A phenylalanine on one helix of the target, a DUF6221 family protein from Nocardia, lies amid a largely nonpolar patch bordered by arginines, a glutamine and a glutamate. A 65-residue minibinder is set against this surface and mutated, each new design being made from the best design so far and compared with it. Every structure here, and every gain, loss or tie, is computed rather than measured.

Target sequence, possibly one domain of the protein: MTIEEFIEARIAEDEDIAAGAEQGPRRDWAEDYGREFLVVSRVEAGIPVCDVRSTAESQHIARHDPARELRSAAAWRRVMEFGAALISASQQIEFEDTVLLPIAAIWFGHPDYDRSWAADGGGSAI

Starting binder: EAEEFLEYMKEFLREYGSDSLEDFEDFLEERGKYEDWRYFFNDDPRIAYVFFRFLYALAYKEINS

Modelled complex:
Amino acid sequence: MTIEEFIEARIAEDEDIAAGAEQGPRRDWAEDYGREFLVVSRVEAGIPVCDVRSTAESQHIARHDPARELRSAAAWRRVMEFGAALISASQQIEFEDTVLLPIAAIWFGHPDYDRSWAADGGGSAI
Amino acid sequence: EAEEFLEYMKEFLREYGSDSLEDFEDFLEERGKYEDWRYFFNDDPRIAYVFFRFLYALAYKEINS
């Protein structure tokens, strides 16, 4: 499996998860202004999504609602498409070193992750 | 388009010689391109930072080659 194939598969998996949640009744997340530590859905006037133990947790979870994750996956795809269009070998090497190797590491725990990608050959001039 | 940002990165390096993402974003704002940059990454700082580092490395090599 190439590193590009691995990353694209992981993006598709994240999309599938986010799309499932986006089709659900408790999509569109926000922090509840009146109740700290509560993430709510704006679709049905504050129906609870989850309770947490800190404002940092509720803020983080609310920020990463399904629609936001779908948009981020699309953004990663735009970056991947730019890399796929590179025709210069030196540009392709730089893209692998600075983009592909680091973002594959997001999923370093995945069983298909190749441990040779972690032997940081991408630490060139940046 | 993303190729446009590479040309802006080259201009930024020539004029300022900075390696700061914040400085590059300010540079883009001066040229009315900050919203295009944010839109490209869905205002996701992880994606913006990764692509910034790529553009920086590529532009640096092209200027100094």

The binder's helix 4 lays Ile47, Val50, Phe51 and Phe54 along the patch, which includes the target's Trp76, Val79, Phe82 and Val99. Farther along, its Lys61 forms a salt bridge with the target's Glu94. Helix 3 and the following loop meet the target's Arg71, Ser72 and Arg78. Mutations always refer to the binder.

In essence, I47F + F54Y pushes predicted binding downward. In helix 4, Ile47 rests against the target's Ala75 and Trp76, and Phe54 against its Phe82, Glu94, Phe95 and Val99. One mutation adds bulk and the other brings a hydroxyl into mostly nonpolar surroundings. The design cannot be placed reliably on the target, and this comparison does not separate the two effects.

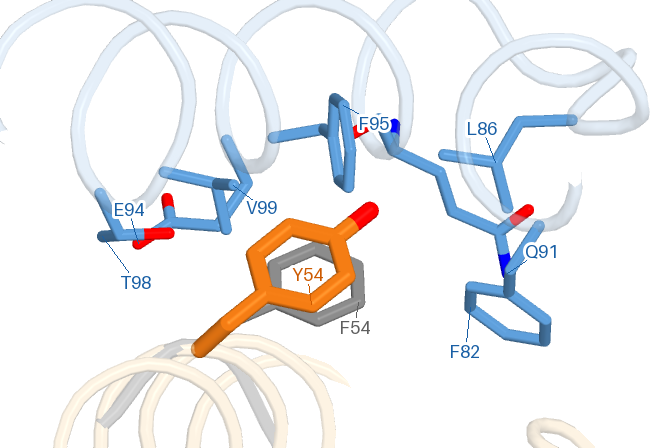
F54Y, laid onto the earlier design's pose near the target's Phe82, Phe95 and Val99, with the old side chain gray, the new one orange and target residues blue. Throughout, dashed lines are the polar contacts of just the one model drawn; the text follows the consensus of the predictions, so the two can differ.

N42V + P45L registers as probably neutral for predicted affinity. In the loop, Val42 keeps contact with the target's Arg71 but cannot make the hydrogen bond that Asn42 did. Pro45, at the start of helix 4, only grazes the target, and leucine finds no steady partner. The binder's Glu62 also loses its hydrogen bond to the target's Gln91, while small contacts appear elsewhere. Both hydrogen bonds seem dispensable, and neither mutation is kept.

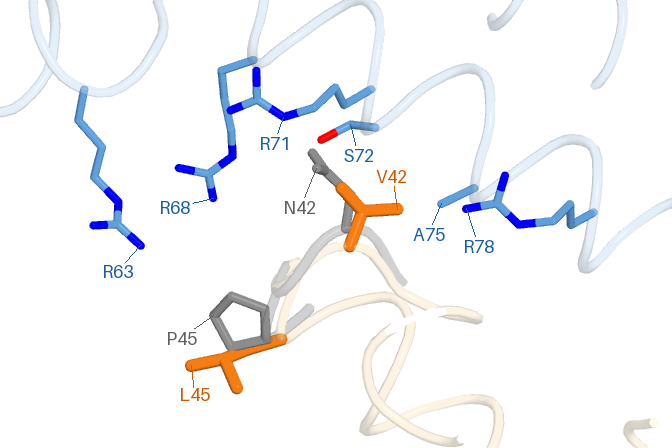
N42V + P45L near the target's Arg63, Arg68 and Arg71.

F54Y alone is predicted to destabilize the complex. Where phenylalanine sat against the target's Phe82, Phe95 and Val99, tyrosine yields no dependable model of binding. The only difference is a hydroxyl, which probably lacks room or a partner to replace the water it must shed. This mutation is thus enough for a loss without I47F.

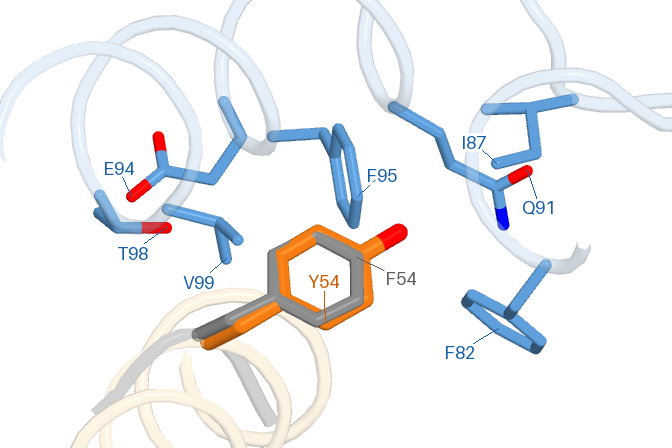
F54Y among the target's Phe82, Glu94, Phe95 and Val99.

Predicted binding under N42A + F54L + A57S is improved. Leu54 touches the same target residues as the phenylalanine, and its helix 4 neighbors Leu55 and Leu58 now reach the target's Phe82, perhaps because the smaller side chain lets the helix settle. Ser57 turns a simple contact with the target's Glu94 into a hydrogen bond. Ala42 stays against the target's Arg71 without hydrogen bonding, and the binder's Glu62 again releases Gln91. The credit cannot be divided, and all three mutations pass into the best design so far.

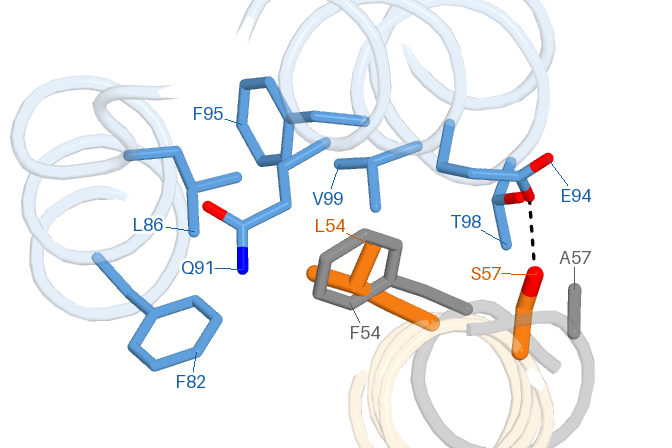
F54L and A57S beside the target's Phe82, Glu94 and Val99.

E3R + A42T + R46K leaves predicted binding essentially where it was. Position 3 in helix 1 and position 46 in helix 4 only brush the target before and after, which may be why even a charge reversal at the former matters little. Thr42 meets the target's Arg71 as alanine did. Elsewhere some contacts form and others lapse, including the hydrogen bond from the binder's Asp44 to the target's Ser72. The mutations are dropped.

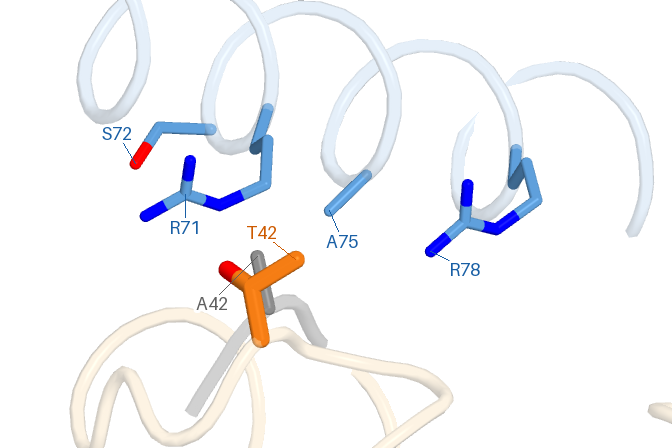
A42T next to the target's Arg71, Ser72 and Ala75.

L54R signals a likely large loss of predicted affinity. Leucine fits among the target's Phe82, Phe95 and Val99, whereas the arginine design has no credible bound arrangement. Burying a charge is costly, and the target's nearby Glu94 apparently cannot compensate. Together with the tyrosine result, this suggests that position 54 needs a purely hydrocarbon side chain.

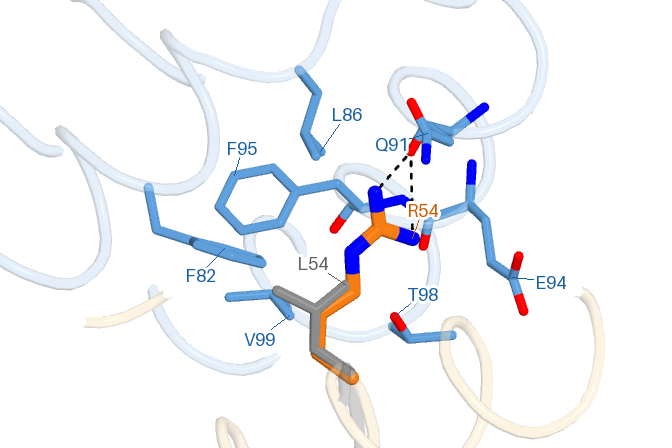
L54R amid the target's Phe82, Glu94, Phe95 and Val99.

V50T is predicted to stabilize the complex. In the best design so far, Val50 of helix 4 contacts only the target's Val99, while threonine also reaches Trp76 and Ile103. The two side chains have nearly the same branched shape, so a subtle adjustment of fit is plausible. No hydrogen bond to the target appears, and the contacts do not explain why a hydroxyl suits this spot. V50T is carried forward.

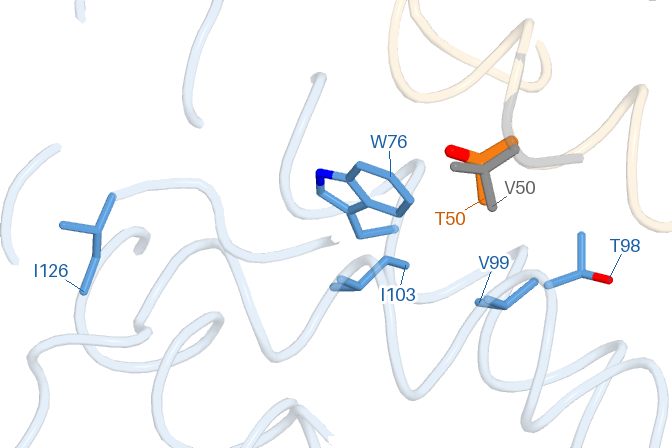
V50T facing the target's Trp76, Val99 and Ile103.

Modelled binding under Y39R + P45L + L55R is severely impaired. Beforehand, Tyr39 in helix 3 makes a backbone hydrogen bond with the target's Arg78, Pro45 is peripheral, and Leu55 leans on the target's Phe82. Afterward the binder has no well-defined placement. P45L was tolerated earlier, so suspicion falls on the arginines, particularly the one replacing a nonpolar contact at position 55, though neither is isolated.

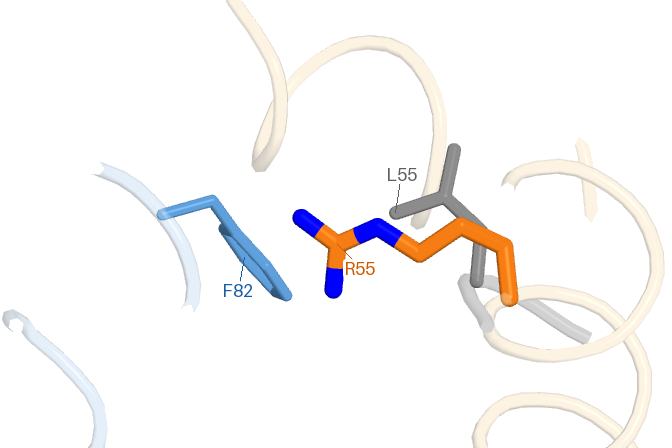
L55R beside the target's Phe82.

T50W drives predicted binding sharply downward. Tryptophan keeps contact with the target's Ile103 and gains Pro102, but gives up Trp76 and Val99, both of which threonine touched. The large ring system seems unable to enter the space that accommodates valine or threonine. More hydrophobic surface is of little use if it does not fit.

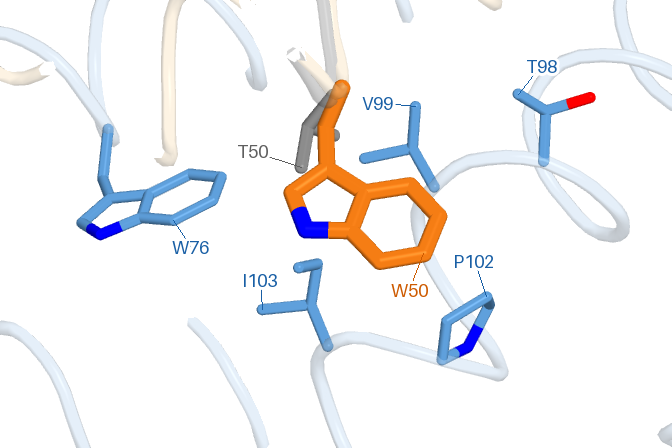
T50W near the target's Trp76, Val99, Pro102 and Ile103.

Y39Q + D44S + S57Y points to a steep drop in predicted affinity. Gln39 lacks the backbone hydrogen bond to the target's Arg78, and Ser44 in the loop lacks the aspartate's bond to the target's Ser72. Tyr57 still hydrogen bonds to the target's Glu94, but the binder's Leu58 and Lys61 no longer nestle against that residue, possibly crowded out by the ring. Both ends of the interface suffer, so no one mutation can be blamed.

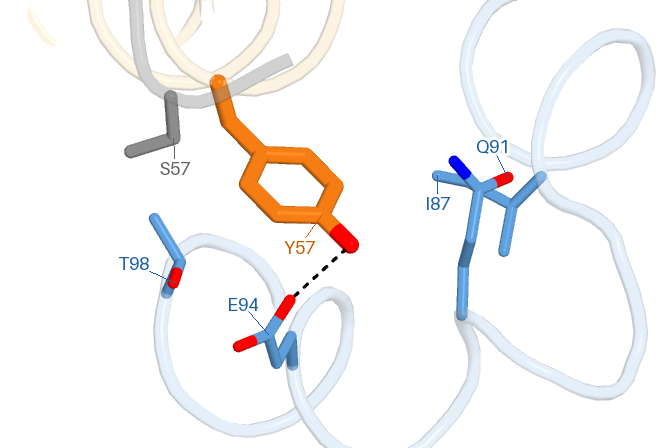
S57Y alongside the target's Gln91, Glu94 and Thr98.

A2L + A42R + R46A is expected to destabilize the complex greatly. It alters Ala2, which touches the target's Phe82 from helix 1; Ala42, beside the target's Arg71; and Arg46, which now lies against the target's Trp76 and Ile106. No trustworthy complex emerges. Position 42 has accepted several small, uncharged residues, so repulsion between Arg42 and the target's arginines is a reasonable guess, although the other mutations may contribute.

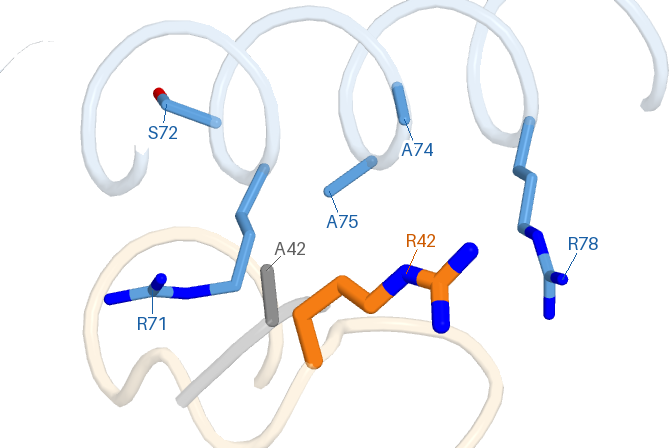
A42R close to the target's Arg71 and Arg78.

Predicted binding under Y39F + R46L is preserved. Phe39 loses the backbone hydrogen bond with the target's Arg78, and Leu46 holds on to the target's Trp76 but not Ile106. The binder's Phe51 meanwhile gains contact with the target's Val79. Neither the hydroxyl at position 39 nor the charge at 46 appears essential, and the best design so far stands.

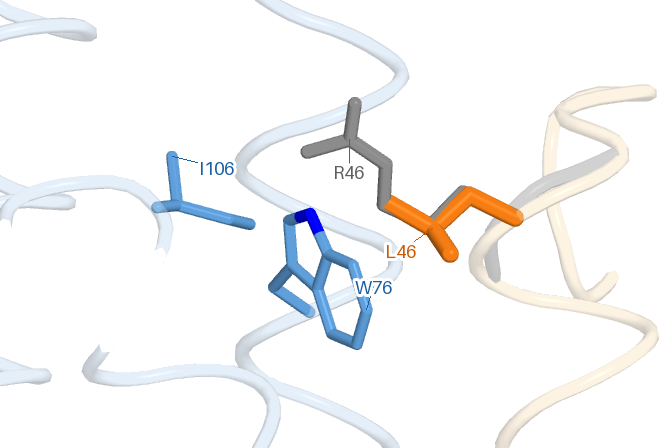
R46L by the target's Trp76 and Ile106.

A2I + Y39R + F40A moves predicted binding neither up nor down. Ala40 in helix 3 gives up the ring's contact with the target's Arg78 but retains the backbone hydrogen bond, which needs no particular side chain. Ile2 reaches Arg78 as well as the target's Phe82, perhaps making up the difference, while Arg39 merely skims Arg78. The design is not kept, but its tolerance of Y39R strengthens the earlier case against L55R.

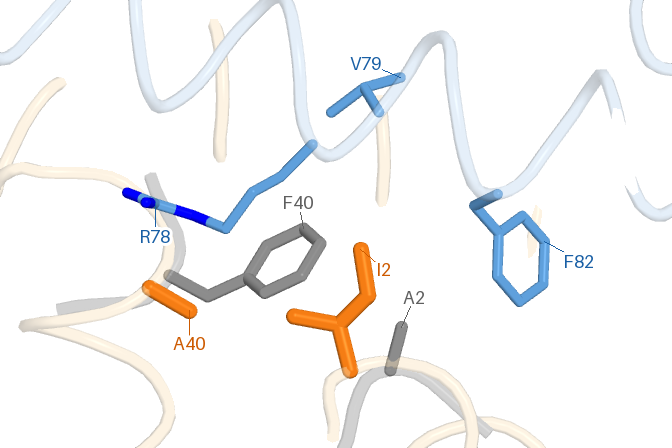
F40A and A2I around the target's Arg78, Val79 and Phe82.

R53F + K61L indicates a major loss of predicted affinity. Both lie in helix 4, where Arg53 hardly reaches the target's Thr98 and Lys61 forms the salt bridge with the target's Glu94. Leucine cannot pair with a carboxylate, and the binder's position becomes uncertain. The missing salt bridge is the natural explanation, but an effect of Phe53 cannot be excluded.

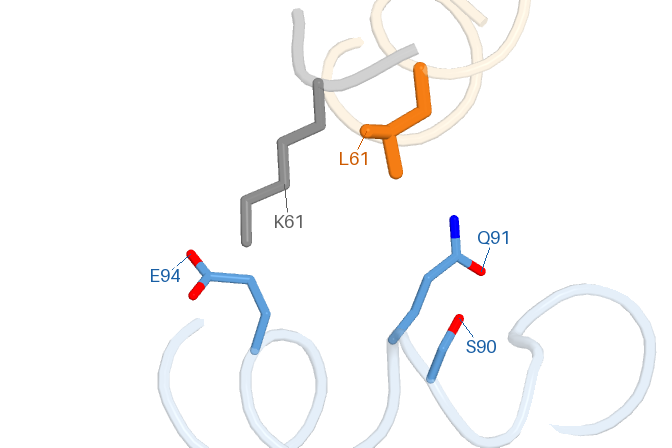
K61L opposite the target's Ser90, Gln91 and Glu94.

D44R is computed to destabilize the complex strongly. Asp44 hydrogen bonds to the target's Ser72, close to its Arg68 and Arg71, and with arginine no convincing binding mode remains. An earlier design lost that bond at no net cost while keeping the aspartate. The likelier problem is therefore a long, positive side chain replacing a short, negative one in a positively charged neighborhood.

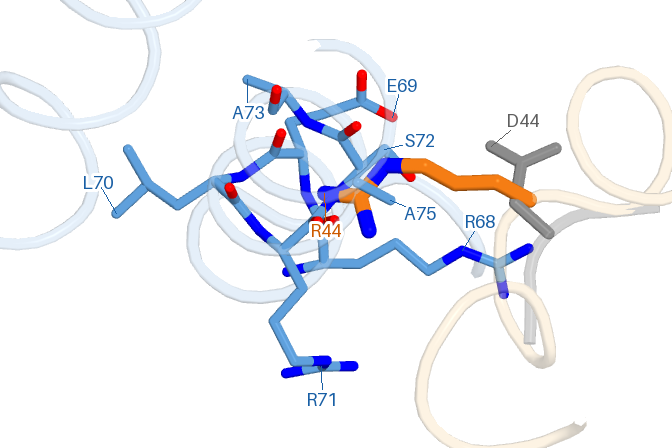
D44R, laid onto the earlier design's pose near the target's Arg68, Arg71 and Ser72.

Modelled binding under F40L + L58F is greatly weakened. Leu40 preserves the phenylalanine's interactions with the target's Arg78. In helix 4, however, Phe58 leaves the target's Phe82 and Glu94 for Leu86 and Ile87, keeping only Gln91. At the far end, the hydrogen bonds from the binder's Tyr39, Asp43 and Asp44 disappear. Since position 40 has tolerated even alanine, the ring at 58 may be shifting the whole binder, though it is not tested alone.

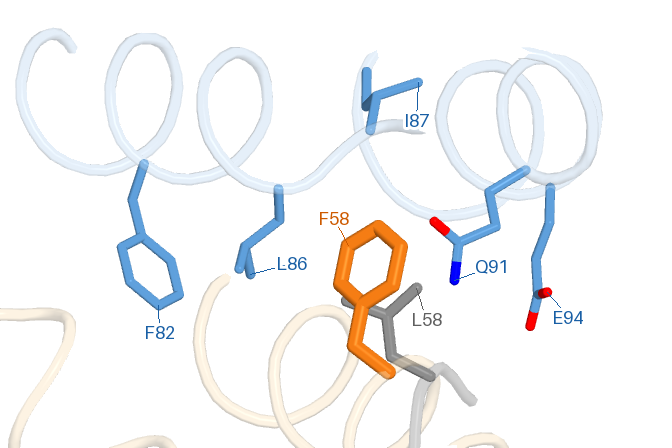
L58F among the target's Phe82, Leu86, Ile87 and Gln91.

F41I + I47V nudges the binder's side chains smaller and pushes predicted binding upward. Position 41 in helix 3 only grazes the target's Ala75 with either residue. Val47 keeps the target's Ala75 and Trp76 while letting go of Ser72. The binder's Ala42 gains a backbone hydrogen bond to the target's Arg68, and its Phe51 and Leu54 gain contacts with Val79 and Glu94 respectively, although Ser57 loses its hydrogen bond. Less bulk may allow closer seating, and the mutations are kept as a pair.

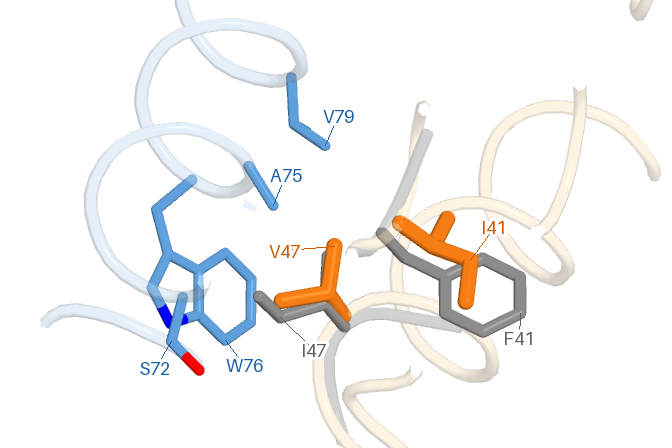
I47V and F41I near the target's Ala75, Trp76 and Val79.

This design is the best overall. It carries F41I + N42A + I47V + V50T + F54L + A57S, has a confidently modelled interface, and is predicted to bind far better than the starting binder.

Final binder: EAEEFLEYMKEFLREYGSDSLEDFEDFLEERGKYEDWRYFIADDPRVAYTFFRLLYSLAYKEINS

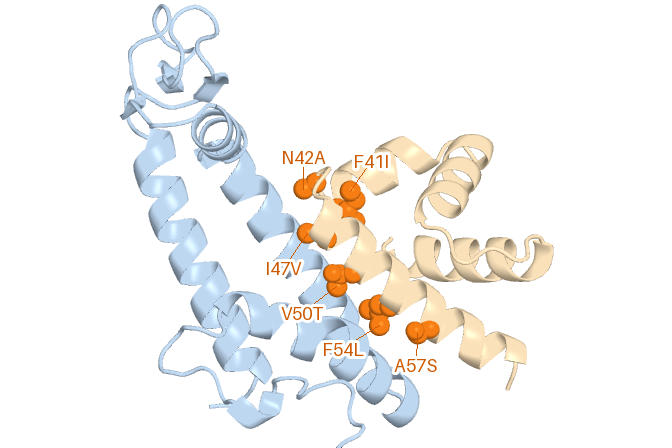
The final complex, with the target pale blue, the binder pale orange and the side chains that differ from the start as orange spheres.

Against this target, the predictions favor a helix that presents modestly sized side chains to the nonpolar patch. That means valine at binder position 47 against the target's Ala75 and Trp76, threonine at 50 against Trp76, Val99 and Ile103, and leucine at 54 against Phe82, Phe95 and Val99. The binder's Phe51, Leu55 and Leu58 complete the packing around the target's Phe82.

At the margins, the favored designs keep Lys61 paired with the target's Glu94, with a small residue at 57 nearby. In the loop they keep Asp44 at the target's Ser72 and a small, uncharged residue at 42, with backbone hydrogen bonds to the target's Arg68 and Arg78. Binder positions 2, 3, 39, 40, 45 and 46 appear more forgiving.

The clearest things to avoid are tyrosine or arginine at 54, tryptophan at 50 and arginine at 44, each predicted to harm binding on its own. Arginine at 42 or 55, aromatic rings at 57 or 58, and removal of Lys61 are also disfavored, though only on the evidence of combined mutations.